Nanobody design against a bacterial DUF1902 protein

A strand glutamate that touches framework, CDR1, CDR2 and CDR3 residues of the starting nanobody marks this site on the target, a bacterial DUF1902 domain-containing protein. Every structure and binding effect described here is computed, not measured.

Target sequence: MLSKDIRVEAFWDEEAQVWVASSDDVPGLITEADTMEHLMKKLKILIPELLQANGLLDEPGAVDIPIHLLGQWQEVIKTKSRNG

Starting nanobody: QVQLVESGGGLVQAGGSLRLSCAASGSISRFHVRGWYRQAPGKQRELVATIDIIGSTNYADSVKGRFTISRDNAKNTVYLQMNSLKPEDTAVYYCRHLQIDDTTIEQYWGQGTQVTVSS

The predicted pose of the binder on its target:
């Protein structure tokens, strides 16, 4: 039984045009997808496998895994000014 | 540091096939995802196919059923088998390696290999 919700953080990679996901709660989680919907589909497969491989989930499919997926977008808004 | 070496690009006629390879070397984390992206002139780079450490794959809709990504873990190499090629597949194809080392996310790109599909 997991003791807390699994937190997954995703950031937008502008060069690659994908969301990149990782999690401190799921050791070894790194993946990417072009939309959050596609990302969640990948996470539904990957997270149980990684938790089981890390000894944090004993029975595959026997326990619901609550997931909190947070997408973050960071950007600098430049306010141009004339020199002088 | 991770180095990526792509090979297998070239000129092929429509309907033909090519197989791309991306060999990785250096400090490779076992926690990674590798894939292929492509960029045609004047367009944004786009995801083509990815494969993660458990073998789960993802494909762009435009290549589903024609392209297959695979890997050889012993050689740290991923492949892209491209069948039924079309002129719109013409692009520079980049290998991308994304890994996590402790809490640090590292990304690497290959230098790209040109694929040109003639009509």
């Amino acid at each position: 039984m997991l003791s807390k919700d699994i937190r997954v953080e995703a950031f937008w990679d502008e060069e690659a045009q994908v969301w990149v996901a990782s999690s401190d709660d799921v050791p070894g989680l790194i993946t990417e997808a072009d939309t959050m919907e596609h990302l969640m589909k990948k996470l539904k497969i990957l997270i149980p496998e990684l938790l089981q491989a890390n000894g944090l989930l004993d029975e595959p499919g026997a326990v619901d895994i609550p997931i909190h997926l947070l997408g973050q977008w960071q950007e600098v808004i430049k306010t141009k000014s004339r020199n002088g | 540091q991770v180095q990526l070496v792509e090979s297998g690009g070239g000129l092929v006629q429509a309907g033909g096939s090519l197989r791309l390879s991306c060999a990785a070397s250096g400090s490779i984390s076992r926690f990674h995802v590798r894939g292929w992206y492509r960029q045609a002139p004047g367009k944004q780079r786009e995801l083509v196919a990815t494969i993660d450490i458990i073998g789960s794959t993802n494909y762009a809709d435009s290549v589903k059923g024609r392209f297959t990504i695979s890997r050889d873990n012993a050689k740290n190499t991923v492949y892209l088998q491209m069948n039924s090629l079309k002129p719109e597949d013409t692009a520079v194809y980049y290998c991308r390696h994304l890994q996590i080392d402790d809490t640090t996310i590292e990304q690497y790109w290959g230098q790209g290999t040109q694929v040109t599909v003639s009509s």

Numbering runs sequentially along each chain, with no antibody scheme. The glutamate, target E32, hydrogen-bonds to binder Y37 and, like target D13, forms a salt bridge with binder R96. Binder V33, I100 and I105 gather around target I30, while binder I54 rests on the target helix carrying I45, L46 and E49. Each step substitutes binder residues in the incumbent, the best design so far.

Step 1. Per the model, binding after S56D and R96H moves downward relative to the starting design. Histidine, shorter than arginine and mostly neutral, loses the salt bridges to target D13 and E32, which probably outweighs a new hydrogen bond from binder Q107 to that aspartate. Position 56 only grazes target I45 before and after.

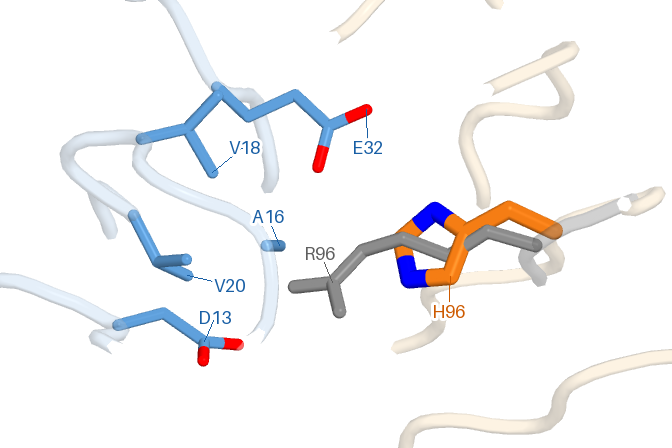
R96H, with the old side chain gray, the new one orange, and target D13, A16, V18, V20 and E32 blue. The close-ups each come from a single predicted structure, whose polar contacts are dashed; only those that persist from model to model count as bonds in the text.

Step 2. The F31H, I105L variant is predicted to behave as a badly compromised binder. In the incumbent, F31 lies against target G28 and I105 against target I30. The variant cannot be placed reliably, so no new contacts show which substitution matters.

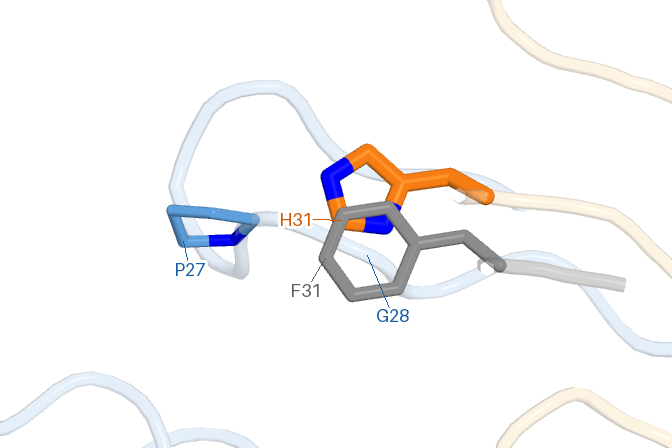
F31H beside target P27 and G28.

Step 3. What D52V and R96H do, basically, is reduce predicted binding sharply. The nanobody docks differently: position 52 trades a light touch on target L46 for packing on target I30, and H96 has no stable partner. Losing the arginine's salt bridges may help unseat the original pose.

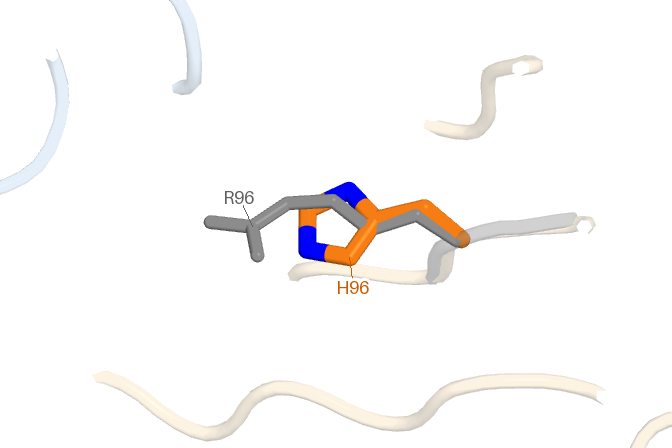
R96H, with the old binder laid onto the new pose and no target residue close enough to draw.

Step 4. With H32N, I53V, T57L and I100L, modelled engagement of the target intensifies. V53 settles against target L50, which I53 only brushes, and binder D52 and I54 gain packing on target L46 and L50 respectively, although binder V33 and T50 lose some on the strand. L100 keeps the contacts with target G28 and I30, N32 stays marginal, and L57 has no lasting contact. A closer fit of CDR2 to the helix is a plausible cause, but no substitution is isolated. All four carry forward in the new incumbent.

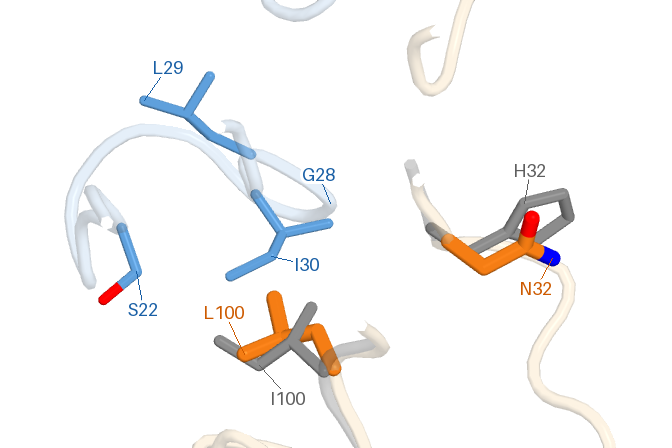
I100L and H32N near target S22, G28, L29 and I30.

Step 5. After F31M, I54N, R96S and L100F, computed binding falls far below the incumbent's. No dependable pose emerges. Serine cannot replace the arginine's charge at target D13 and E32, and asparagine puts a polar amide where I54 meets target L46, E49 and L50. Either could contribute.

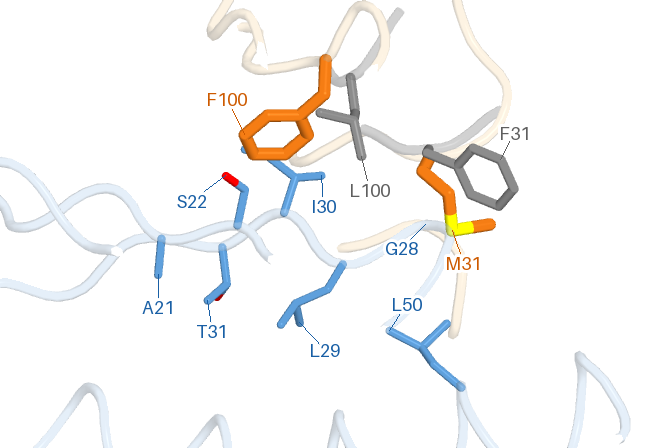
L100F and F31M laid onto the earlier pose, near target G28, L29, I30 and T31.

Step 6. The V33A, L98V, L100Y, Q107T variant behaves in the model as a compromised binder. The smaller A33 nearly lets go of target I30, and V98 keeps that contact but loses target V20 and E32. Y100 swaps packing on target G28 and I30 for a hydrogen bond to target D24, while T107 remains peripheral. Thinner nonpolar cover over this patch likely explains the decline.

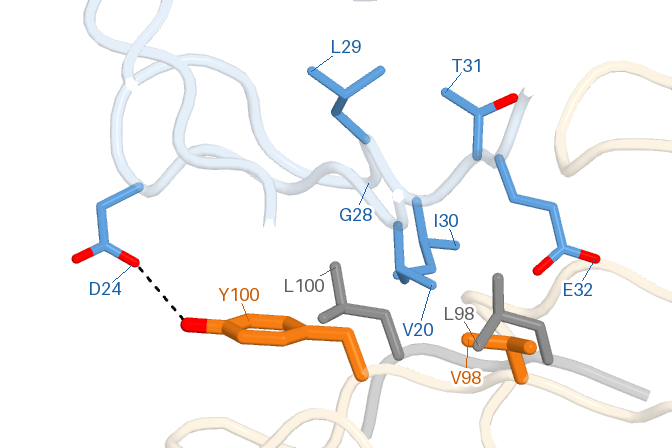
L98V and L100Y with target V20, D24, G28, I30 and E32.

Step 7. The effect of F31G, V33Q, N58Y and L100V is a large cut in predicted binding. The replaced residues touch target G28, I30 and K42, and the variant has no trustworthy placement. Removing a ring, shortening a leucine and bringing an amide toward target I30 may together strip too much hydrophobic contact.

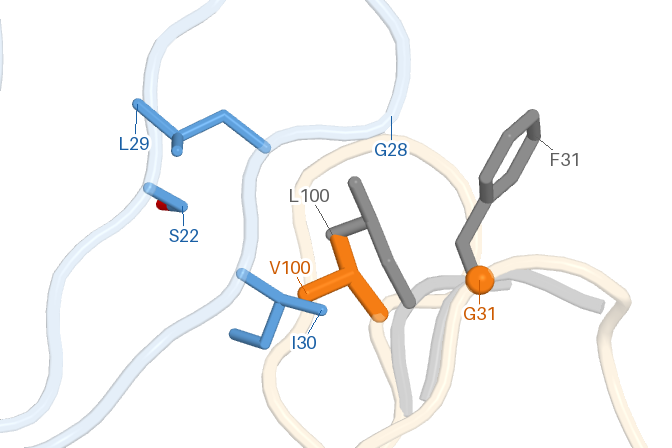
L100V and F31G overlaid on the earlier pose, with target S22, G28, L29 and I30.

Step 8. Predicted engagement by the L98E, L100W variant wanes steeply. Its pose is unresolved, but the incumbent suggests why. Glutamate would bring negative charge to where L98 meets target V20, I30 and the acidic E32, and tryptophan may crowd the place L100 occupies by target G28.

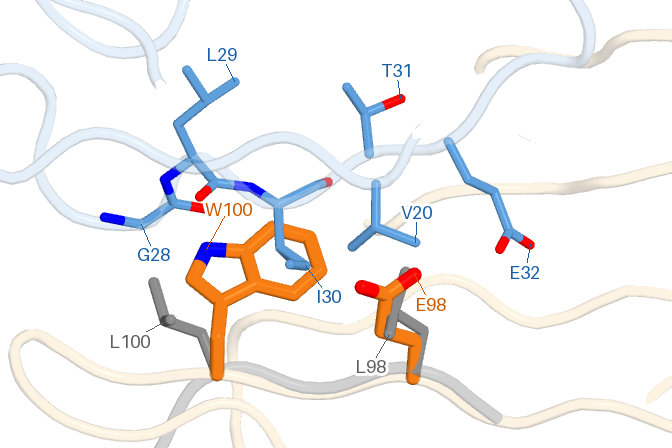
L100W and L98E laid onto the earlier pose, near target V20, G28, I30 and E32.

Step 9. Per the model, F31N, N32M, V53R and I54Y move binding far downward. In the incumbent, the compact V53 and I54 both lean on target L50, where a long cation and a bulky ring may fit poorly. The phenyl ring against target G28 also goes. Without a credible pose, these effects cannot be separated.

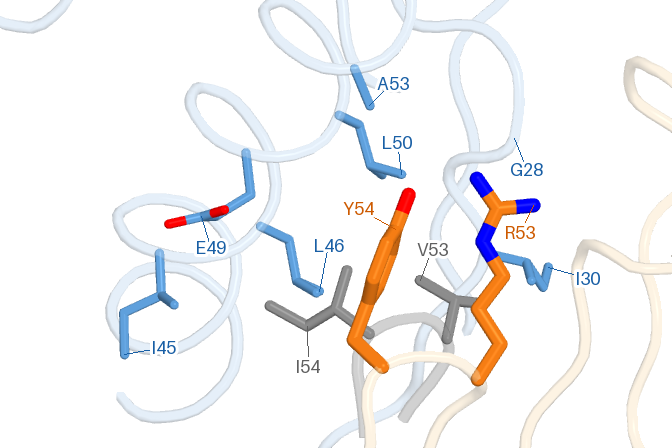
I54Y and V53R overlaid on the earlier pose, beside target I45, L46, E49 and L50.

Step 10. The F31I, L100A variant is modelled as a severely compromised binder. It finds no convincing placement. Both positions stay hydrophobic, so size and shape probably count here, and alanine may be too short to reach target G28 and I30 as leucine does.

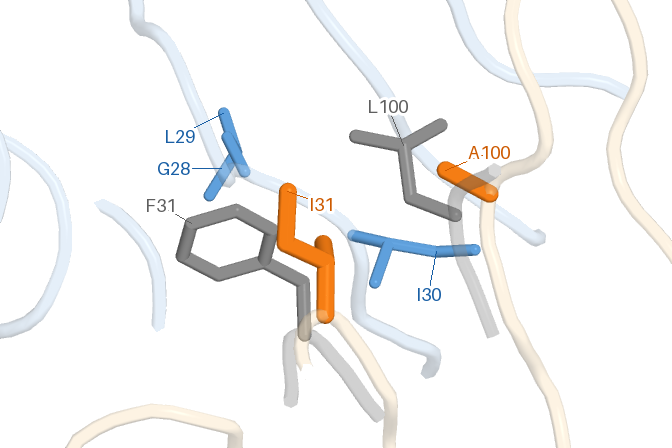
F31I and L100A with target G28, L29 and I30.

Step 11. What F31L and T50S do is leave predicted binding about as it is, and the incumbent stays. L31 only skims target G28, while S50, like the threonine, lightly touches target E32 and K42. Some packing elsewhere on target V20, E32 and K42 also lapses. An aromatic ring at binder position 31 thus seems dispensable, at least in this pairing.

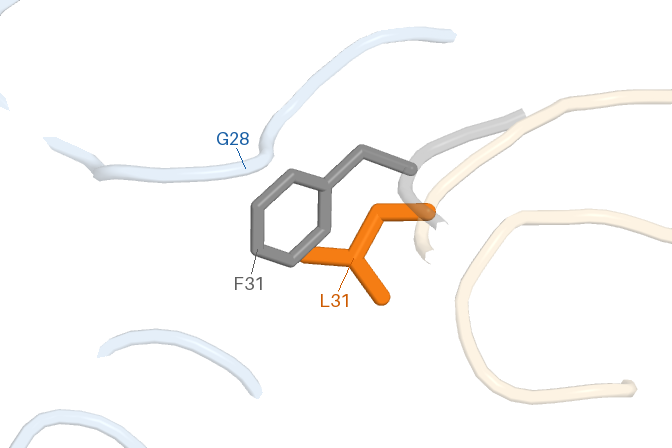
F31L next to target G28.

Step 12. With I54V, N58T, R96Y and I105N, computed engagement wanes drastically. No reliable complex results. Tyrosine lacks the charge that pairs with target D13 and E32, and asparagine seems a poor match for the largely nonpolar target patch of V20, S22 and I30 under binder I105. The other substitutions alter side chains facing the helix.

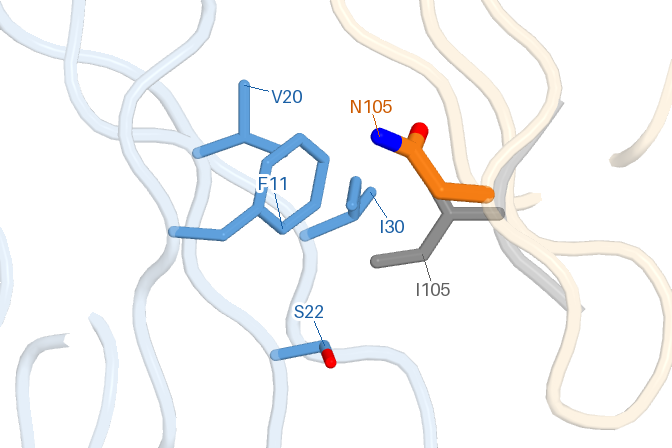
I105N laid onto the earlier pose, with target F11, V20, S22 and I30.

Step 13. After N32S, I54Q, N58L and R96V, modelled binding drops a long way. The binding mode is uncertain. Likely burdens are the missing salt bridges to target D13 and E32 and a polar glutamine where isoleucine covers target L46 and L50.

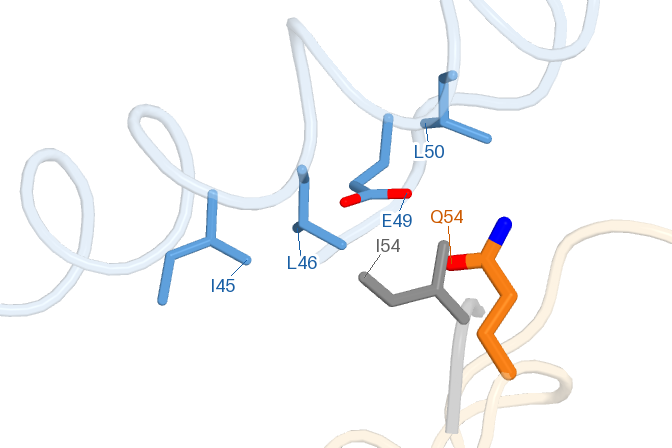
I54Q overlaid on the earlier pose, near target I45, L46, E49 and L50.

Step 14. The S56L, N58S variant is predicted to behave as an improved binder. Where S56 has no consistent contact, L56 lies across target K42, I45 and L46. The shorter S58 largely releases that lysine, and binder V53 and I54 ease off target L50. Leucine suits the helix's aliphatic side chains and probably more than repays these losses, though it is not tested alone. Both substitutions enter the incumbent.

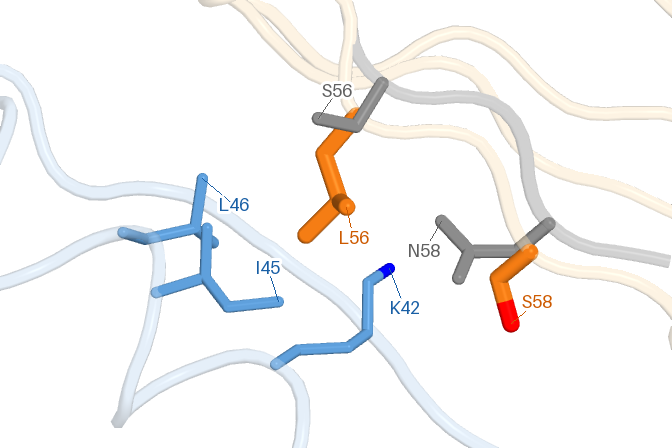
S56L and N58S with target K42, I45 and L46.

Step 15. Basically, R96H and I105M reduce expected binding heavily. The variant has no well-defined pose. It gives up the arginine that bridges target D13 and E32, and flexible methionine may fit target V20, S22 and I30 less snugly than branched isoleucine.

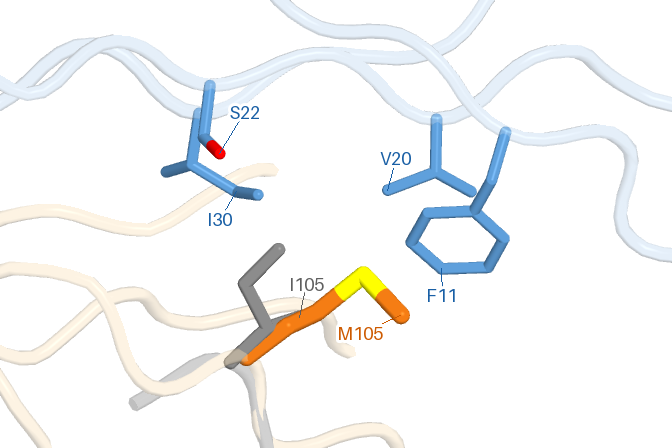
I105M laid onto the earlier pose, beside target F11, V20, S22 and I30.

Step 16. Engagement by the D52I, V53H, R96H, I105Y variant wanes greatly in the prediction. In the incumbent, D52 hydrogen-bonds to target T31 and forms a salt bridge with target K42, and isoleucine can do neither. With R96 also replaced, lost charge pairing is a reasonable explanation, but there is no firm pose to confirm it.

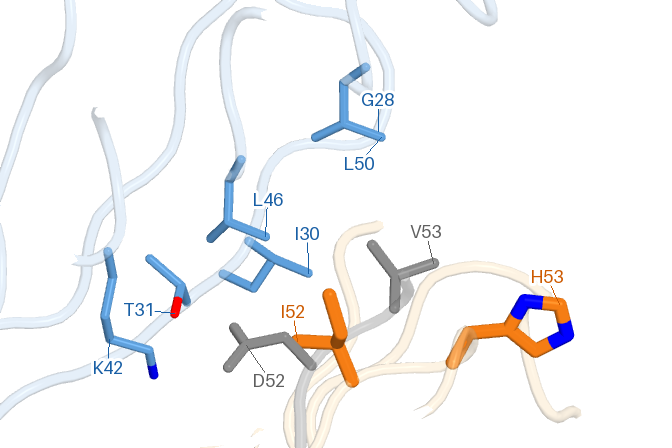
D52I and V53H overlaid on the earlier pose, near target T31, K42, L46 and L50.

Step 17. Per the model, binding after F31Y and L100F moves steeply downward. The nanobody adopts another pose, in which both positions leave target G28: Y31 hydrogen-bonds to and rests on target D34, while F100 meets target H38 and K42. The larger side chains may fit the original loop site poorly.

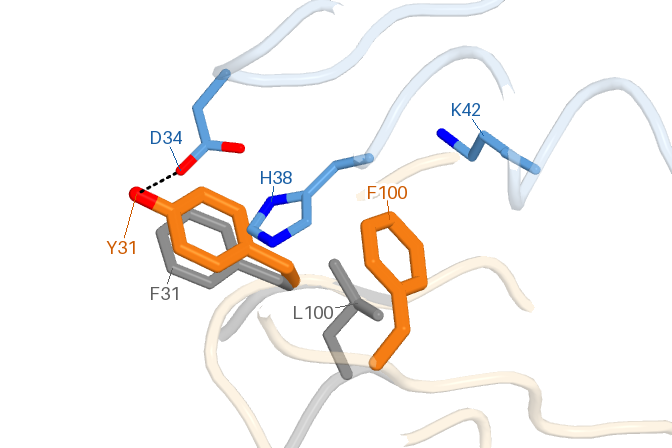
L100F and F31Y with target D34, H38 and K42, the old binder laid onto the new pose.

The best design comes from step 14 and carries H32N, I53V, S56L, T57L, N58S and I100L. It is predicted to bind far better than the start, with a confidently modelled interface.

Final nanobody: QVQLVESGGGLVQAGGSLRLSCAASGSISRFNVRGWYRQAPGKQRELVATIDVIGLLSYADSVKGRFTISRDNAKNTVYLQMNSLKPEDTAVYYCRHLQLDDTTIEQYWGQGTQVTVSS

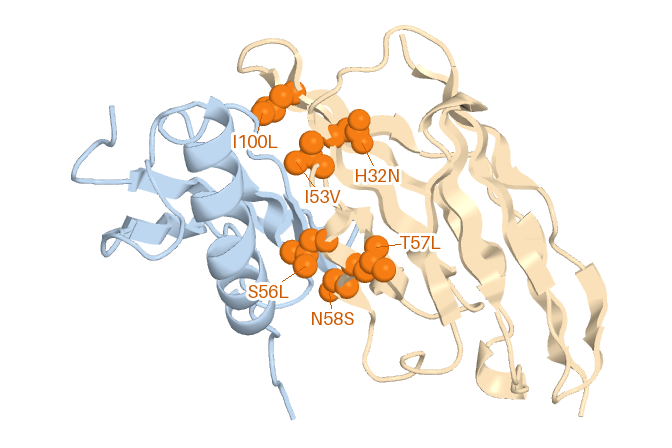
The final complex, with the target pale blue, the binder pale orange and side chains that differ from the start as orange spheres.

The predictions favor charge pairing flanked by well-fitted aliphatic side chains. Binder R96 pairs with target D13 and E32, and binder D52 with target K42. Binder V33, L98, L100 and I105 cover the target surface around V20 and I30, while binder I54 and L56 cover the helix around target L46. Framework Y37, R45, L47 and W109 add contacts but are never varied. Binder position 31 accepts phenylalanine or leucine.

The predictions disfavor every variant that replaces binder R96, D52, I54, L98 or I105, as well as those with an aromatic or smaller residue in place of L100. Because substitutions always come in groups, these cautions describe patterns rather than isolated effects. Overall, the model prefers a binder that keeps its salt bridges, preserves the shape of its CDR3 side chains and extends nonpolar contact from CDR2 along the target helix.